# Shaping a nanobody against a YfcL family protein

A phenylalanine stands out from a helix of our target, a YfcL family protein from Reinekea, with tyrosines and acidic side chains nearby. We began with a 118-residue nanobody modelled against that surface. Every structure and binding verdict here came from computation, not experiment.

Target: MSNLTADLNLEATQWSTQTVSALKQYEQSCADDQLFYIGYLIPLVERLELEDESLQATVEQWHTNYRGYVEQCMAEDNMSASDRQGVLQVFTEVLG

Starting nanobody: QVQLQESGGGLVQPGGSLRLSCIASGRIDDILQMGWFRQVPGKERTFVSGINLRMDYGYYVNSVKGRFTISRDRAKNTVYLQMNSLKPEDTAVYYCAAGEHSFSFDYWGQGTQVTVSS

Computed backbone of the complex, before any changes:
Amino acid sequence: MSNLTADLNLEATQWSTQTVSALKQYEQSCADDQLFYIGYLIPLVERLELEDESLQATVEQWHTNYRGYVEQCMAEDNMSASDRQGVLQVFTEVLG
Amino acid sequence: QVQLQESGGGLVQPGGSLRLSCIASGRIDDILQMGWFRQVPGKERTFVSGINLRMDYGYYVNSVKGRFTISRDRAKNTVYLQMNSLKPEDTAVYYCAAGEHSFSFDYWGQGTQVTVSS
């Protein structure tokens, strides 16, 4: 195993950078009615990092945590079923 | 309910600037987002820009990116649309809109005219 603390800090940065970059690239080409979904997803990357700043996790673990975090946020916002489906469809299309 | 009141429209030369304001009042605690639409006579209202009020994140259609900036003043319950480098094709009635817990915009203002002509 490599230096776990230094490597995991790099993975958090790698995860957040690649995630925001992918979402912003999609934002440039998406249909106008999907802009809200992108605008919901992007700021939650930073919010999750700030709330879990001590988390020592791999890129894959951060991705899984982010999906769950997005679902939690949509429930807390009482988001309509169609909008929740739209957000998750964009999530899957862009991030897998 | 929620009431929205726009202001700041007017006549401006190409390349000029205007700042639209939208004041929200009433039961505003559950508004998730606010945004701007515009409408040219005889055509459907089209989306221009919106802001996620939980995170103050603004998003834009491609035709206005780099020229328009959406922002808000939380203390005044006001959303602004700063419109720079205005072009004749930006001429339209601009409507403020707000959505409660969804992308569906449920509340609308009366509109403010923006005219860009030389």
């Amino acid at each position: 195993m490599s230096n776990l603390t230094a490597d995991l800090n790099l993975e958090a940065t790698q995860w957040s950078t690649q995630t925001v970059s992918a979402l912003k690239q999609y934002e440039q080409s998406c249909a106008d009615d999907q802009l809200f979904y992108i605008g919901y997803l992007i700021p939650l990357v930073e919010r999750l990092e700030l709330e879990d700043e001590s988390l020592q996790a791999t890129v894959e673990q951060w991705h899984t945590n982010y999906r769950g975090y997005v679902e939690q946020c949509m429930a807390e916002d009482n988001m309509s079923a169609s909008d929740r489906q739209g957000v998750l469809q964009v999530f899957t299309e862009v991030l897998g | 309910q929620v009431q929205l009141q726009e202001s700041g429209g007017g006549l401006v030369q190409p390349g000029g600037s205007l700042r639209l304001s939208c004041i929200a009042s009433g039961r505003i605690d559950d508004i998730l987002q606010m945004g701007w639409f515009r409408q040219v006579p005889g055509k459907e209202r089209t989306f221009v820009s919106g802001i996620n009020l939980r995170m103050d994140y603004g998003y834009y259609v491609n035709s206005v990116k780099g020229r328009f900036t959406i922002s808000r003043d939380r203390a005044k319950n006001t959303v602004y649309l700063q419109m720079n480098s205005l072009k004749p094709e930006d001429t339209a009635v601009y409507y403020c809109a707000a959505g409660e817990h969804s992308f569906s915009f449920d509340y609308w203002g009366q509109g403010t005219q923006v005219t860009v002509s030389s």

Numbering runs sequentially along each chain rather than following an antibody scheme. Each step made replacements in the nanobody and was compared with the baseline, the best design up to that point.

## Met55→Phe

Met55→Phe, in CDR2, improved predicted binding and became the baseline. Methionine had lain against the target's Pro43 and Arg47; phenylalanine also reached Tyr40 and Leu44, probably because a broad ring covered more of this largely nonpolar patch. Nanobody Arg54 also gained a hydrogen bond to target Tyr40.

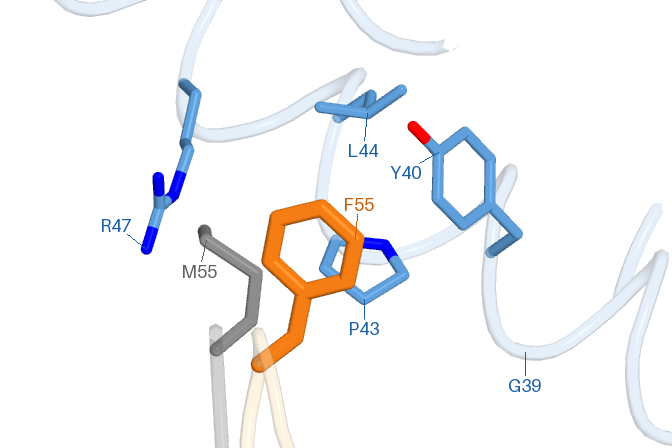
Met55→Phe beside target Tyr40, Pro43, Leu44 and Arg47, with the old side chain gray, the new one orange and target residues blue. Only one of the repeated predictions is pictured each time, with dashes for its possible hydrogen bonds; the description keeps to bonds found in a majority of the models.

## Leu32→Thr and Tyr59→Asp

With Leu32→Thr in CDR1 and Tyr59→Asp in CDR2, computed binding went down sharply. Leucine had grazed the target's Phe36, and tyrosine had covered Leu35 and Phe36. The variant could not be placed reliably; a charge may have suited that greasy surface poorly.

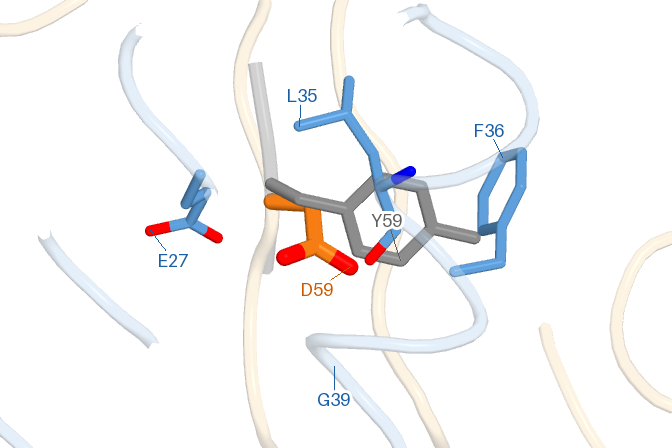
Tyr59→Asp near target Leu35 and Phe36.

## Phe55→Tyr and Tyr57→Glu

Phe55→Tyr with Tyr57→Glu, both in CDR2, made binding far less likely, by the model, and left the pose uncertain. Phe55 had held its four-residue patch, while Tyr57 had rested on target Gly39, Ile42 and Pro43 and hydrogen-bonded to Glu27. Glutamate might have repelled Glu27, though the added hydroxyl at 55 could also have mattered.

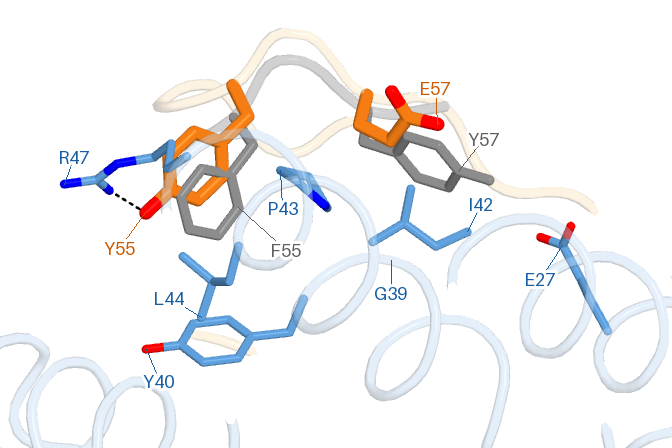
Phe55→Tyr and Tyr57→Glu near target Glu27, Tyr40, Ile42 and Pro43.

## Tyr57→Thr and Phe103→Arg

Tyr57→Thr plus Phe103→Arg, in CDR3, was computed to be strongly unfavorable. Threonine retained only the target's Pro43. Phenylalanine had leaned on target Asp33, whereas arginine merely brushed Asp33, Tyr37 and Asp83, forming no salt bridge.

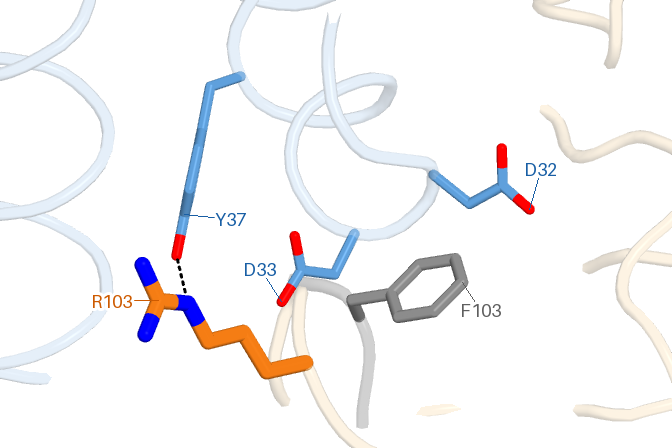
Phe103→Arg near target Asp32, Asp33 and Tyr37.

## Arg54→Ile and Phe55→Val

Predicted binding fell steeply with the CDR2 pair Arg54→Ile and Phe55→Val, and no dependable complex emerged. Arginine had formed salt bridges with target Glu76 and Asp77 and hydrogen bonds with Tyr40 and the Cys73 backbone. Isoleucine could supply none of these, and valine was probably too short for phenylalanine's patch.

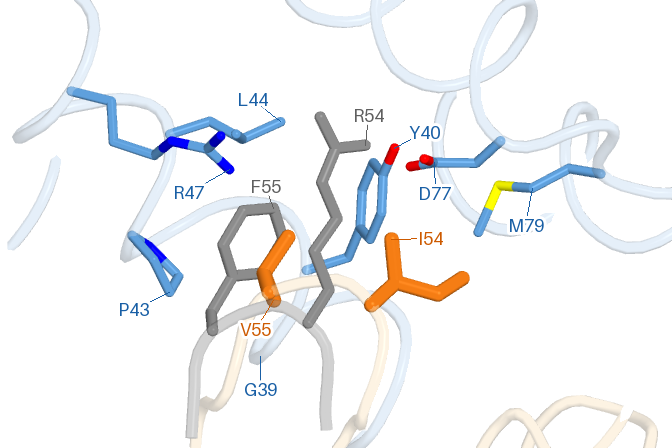
Arg54→Ile and Phe55→Val near target Tyr40, Pro43, Arg47 and Asp77.

## His101→Gly and Ser104→Asp

The CDR3 replacements His101→Gly and Ser104→Asp were expected to enhance affinity, and both joined the baseline. Histidine had skimmed target Ser80 and Asp83, glycine skimmed only Asp83, and position 104 made no lasting contact either way. Nanobody Arg54 lost its hydrogen bond to target Tyr40. These contacts did not explain the gain.

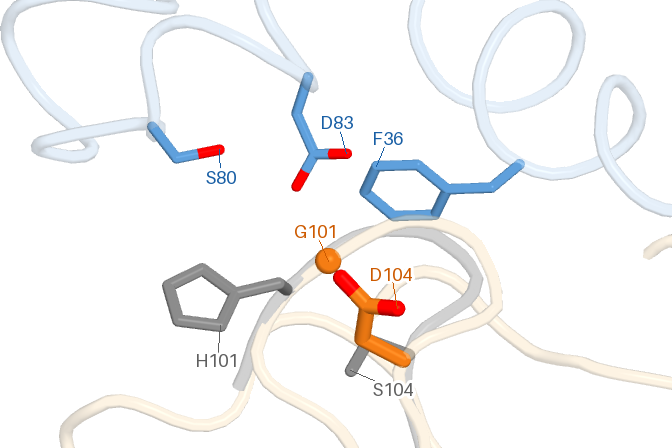
His101→Gly and Ser104→Asp with target Phe36, Ser80 and Asp83.

## Asp30→Asn

Asp30→Asn, in CDR1, left predicted binding essentially unchanged and was not adopted. Neither side chain engaged the target steadily, so the charge apparently mattered little.

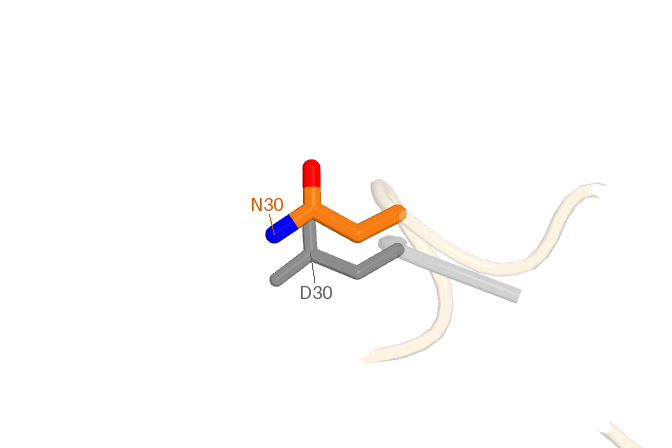
Asp30→Asn, with no target residue close enough to draw.

## Gln33→Ala and Gly99→Ala

Computed binding went down with Gln33→Ala in CDR1 and Gly99→Ala in CDR3. Alanine gave up glutamine's contact with the target's Phe36, a plausible cost. Position 99 had no steady contact before or after, but could have affected the loop's shape.

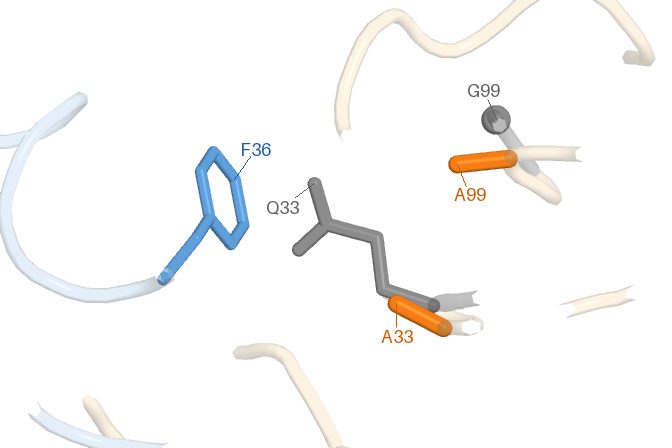
Gln33→Ala and Gly99→Ala with target Phe36.

## Gln33→Trp and Arg54→Asn

Together, Gln33→Trp and Arg54→Asn were expected to reduce affinity greatly. No trustworthy pose remained. Tryptophan may have crowded the target's Phe36, where glutamine had fitted, and asparagine lacked arginine's charge for pairing with Glu76 and Asp77.

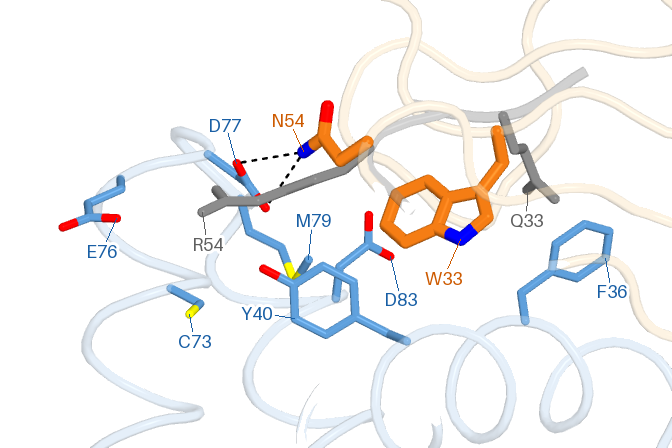
Arg54→Asn and Gln33→Trp near target Phe36, Glu76 and Asp77.

## Leu32→Val and Phe103→Tyr

Leu32→Val with Phe103→Tyr reduced predicted binding. Valine kept leucine's contact with target Phe36 but not with Asp77, while tyrosine met Asp32 and Asp33 as phenylalanine had. Nanobody Ser102 gained a hydrogen bond to target Asp83, but Arg54 lost its links to Glu76 and the Cys73 backbone, perhaps outweighing that gain.

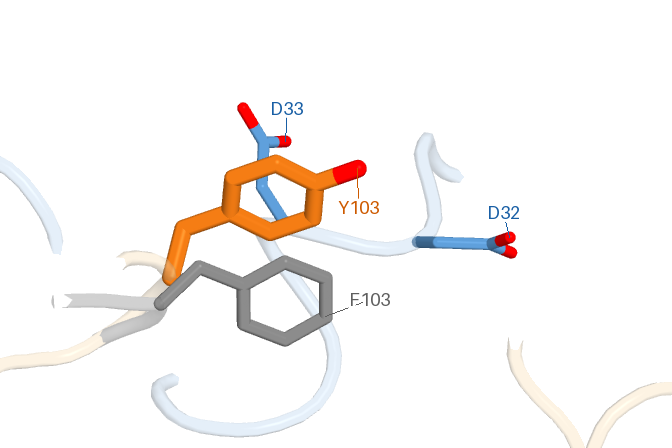
Phe103→Tyr beside target Asp32 and Asp33.

## Gln33→Met

On its own, Gln33→Met was computed to be unfavorable. Both side chains touched the target's Phe36, so the contacts offered no explanation; being greasier was evidently not enough.

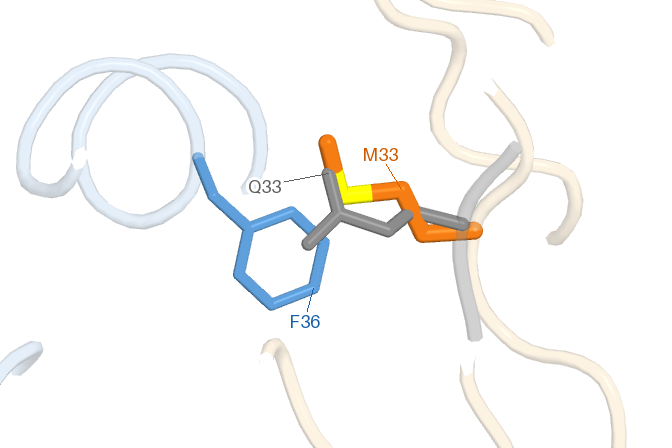
Gln33→Met beside target Phe36.

## Glu100→Lys and Ser102→Asn

Computed binding went up with Glu100→Lys and Ser102→Asn in CDR3, giving a new baseline. Asparagine preserved serine's hydrogen bonds to the target's Asp33 backbone and, through its own backbone, to Asp83. It still lay against Tyr37, and added a hydrogen bond there and a contact with Phe36. Lysine, like glutamate, hardly reached Asp83, though its charge may have suited that acidic neighborhood. Either replacement could have been responsible.

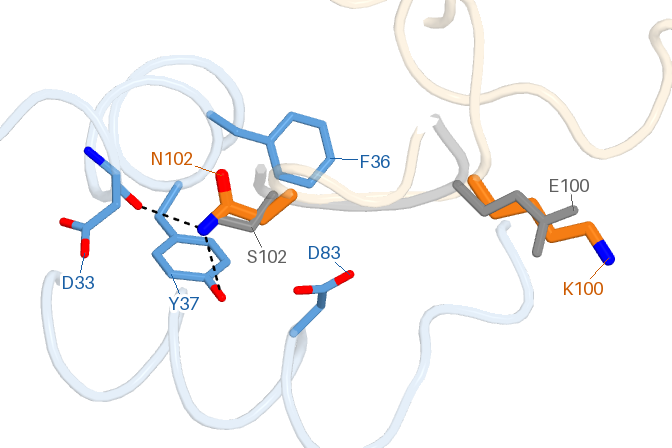
Ser102→Asn and Glu100→Lys near target Asp33, Phe36, Tyr37 and Asp83.

## Phe55→Ala and Gly101→Arg

By the model, the nanobody was much less likely to bind after Phe55→Ala and Gly101→Arg. Its position became uncertain. Alanine removed the ring covering target Tyr40, Pro43, Leu44 and Arg47, while arginine added bulk where glycine had only grazed Phe36 and Asp83.

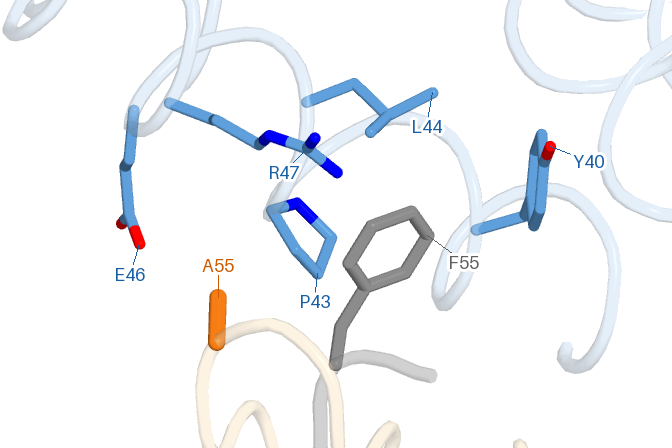
Phe55→Ala near target Tyr40, Pro43, Leu44 and Arg47.

## Tyr57→Val

Tyr57→Val alone reduced predicted binding. Valine held on to target Pro43 but lost Gly39, Ile42 and the Glu27 hydrogen bond, suggesting that a short, branched side chain could not span this stretch of helix.

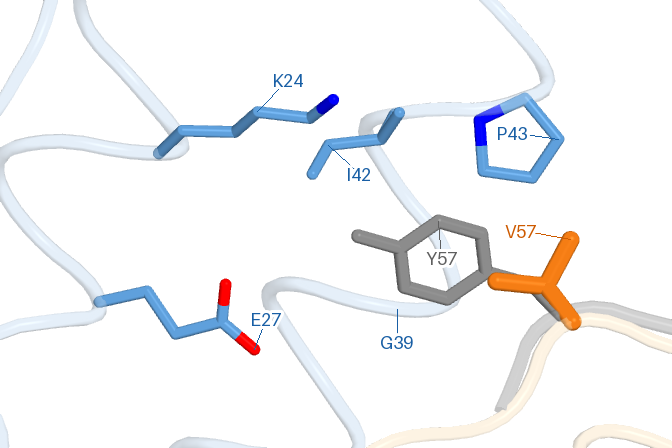
Tyr57→Val near target Glu27, Gly39, Ile42 and Pro43.

## Tyr59→Asn and Asn102→Asp

The combination of Tyr59→Asn and Asn102→Asp was computed to be highly unfavorable. Position 59 kept target Leu35 but lost Phe36. Aspartate at 102 retained only the backbone hydrogen bond to target Asp83 and brought a like charge close to it. Nanobody Phe103 picked up Phe36, apparently too little to compensate.

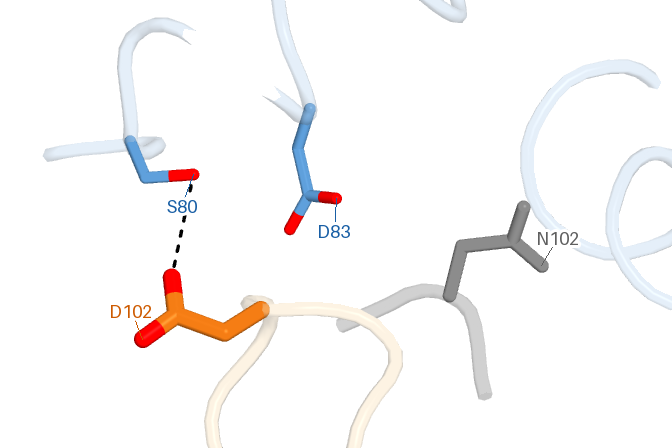
Asn102→Asp near target Ser80 and Asp83, with the old binder laid onto the new pose.

## Arg54→Met and Tyr57→Phe

Predicted binding held about level with Arg54→Met and Tyr57→Phe, so the baseline stayed. Methionine traded arginine's salt bridges for contact with target Tyr40, also removing a positive charge near Arg47. Phenylalanine kept tyrosine's nonpolar contacts without the Glu27 hydrogen bond. Elsewhere, nanobody Asn52 hydrogen-bonded to the target's Gly39 backbone and Lys65 paired with Glu27, possibly offsetting the losses.

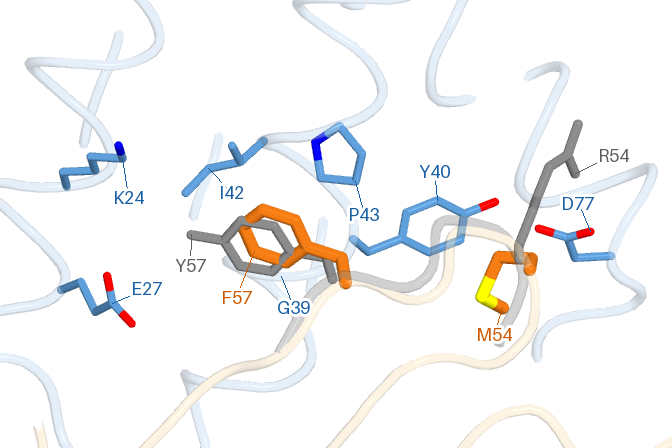
Arg54→Met and Tyr57→Phe near target Glu27, Tyr40, Pro43 and Asp77.

## Phe55→Met and Tyr59→Trp

Phe55→Met with Tyr59→Trp sent computed binding down a long way. Methionine lost the target's Tyr40, while tryptophan added Gly39 to Leu35 and Phe36. Nanobody Arg54 and Val61 lost their contacts with target Cys73 and Asp32, respectively. Methionine had already trailed phenylalanine in the first step, so tryptophan's share remained unclear.

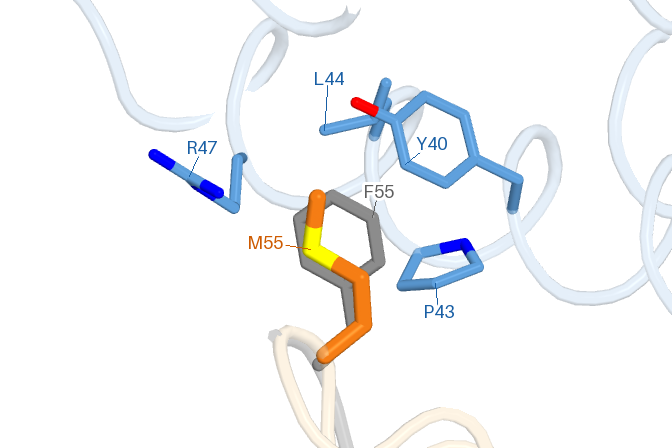
Phe55→Met beside target Tyr40, Pro43, Leu44 and Arg47.

## Leu32→His

Leu32→His was expected to reduce affinity. Histidine exchanged leucine's packing against target Asp77 for a hydrogen bond to that residue's backbone. The new bond may not have repaid the cost of shedding water from a polar ring.

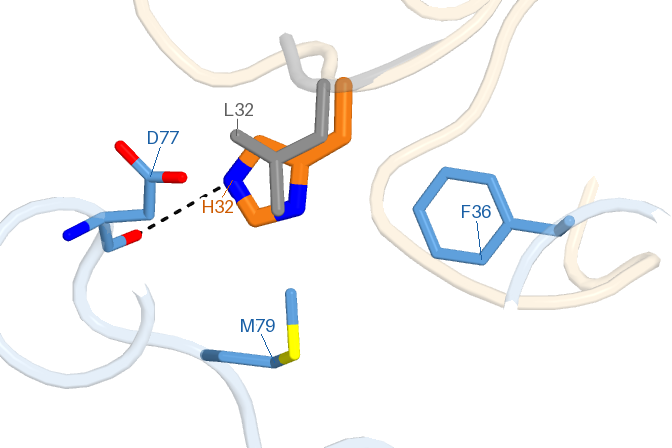
Leu32→His near target Phe36, Asp77 and Met79.

## What this target wants

The best design carried Met55→Phe, Glu100→Lys, His101→Gly, Ser102→Asn and Ser104→Asp. Its predicted binding was far better than the starting nanobody's, and its interface was modelled with confidence.

Final nanobody: QVQLQESGGGLVQPGGSLRLSCIASGRIDDILQMGWFRQVPGKERTFVSGINLRFDYGYYVNSVKGRFTISRDRAKNTVYLQMNSLKPEDTAVYYCAAGKGNFDFDYWGQGTQVTVSS

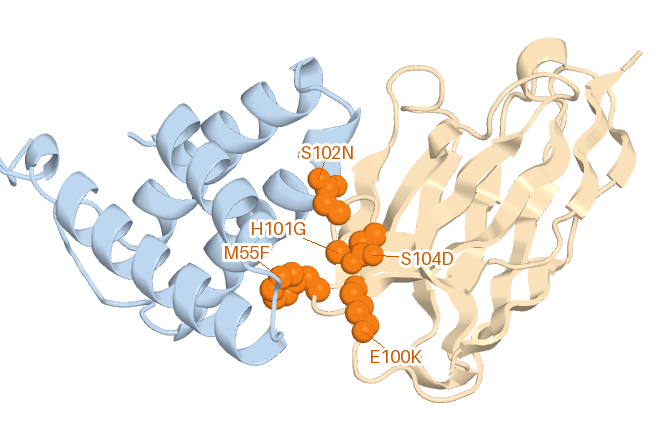
The final complex, target pale blue and nanobody pale orange, with side chains that differ from the start as orange spheres.

The predictions favored aromatic side chains along CDR2: Phe55 over the target's Tyr40, Pro43, Leu44 and Arg47; a ring at 57 across Gly39, Ile42 and Pro43; and Tyr59 against Leu35 and Phe36. Nanobody Arg54 paired with target Glu76 and Asp77, although methionine was tolerated there alongside Phe57.

In CDR1, they favored keeping Leu32 and Gln33. In CDR3, they favored the combination with Gly101, a neutral, hydrogen-bonding Asn102 beside target Tyr37, and Phe103 against target Asp33.

They argued against small side chains at 55, 57 and 59, and against acidic ones at 57, 59 and 102, though most of that evidence came from paired replacements. An extra hydrogen bond or a larger ring did not guarantee better predicted binding.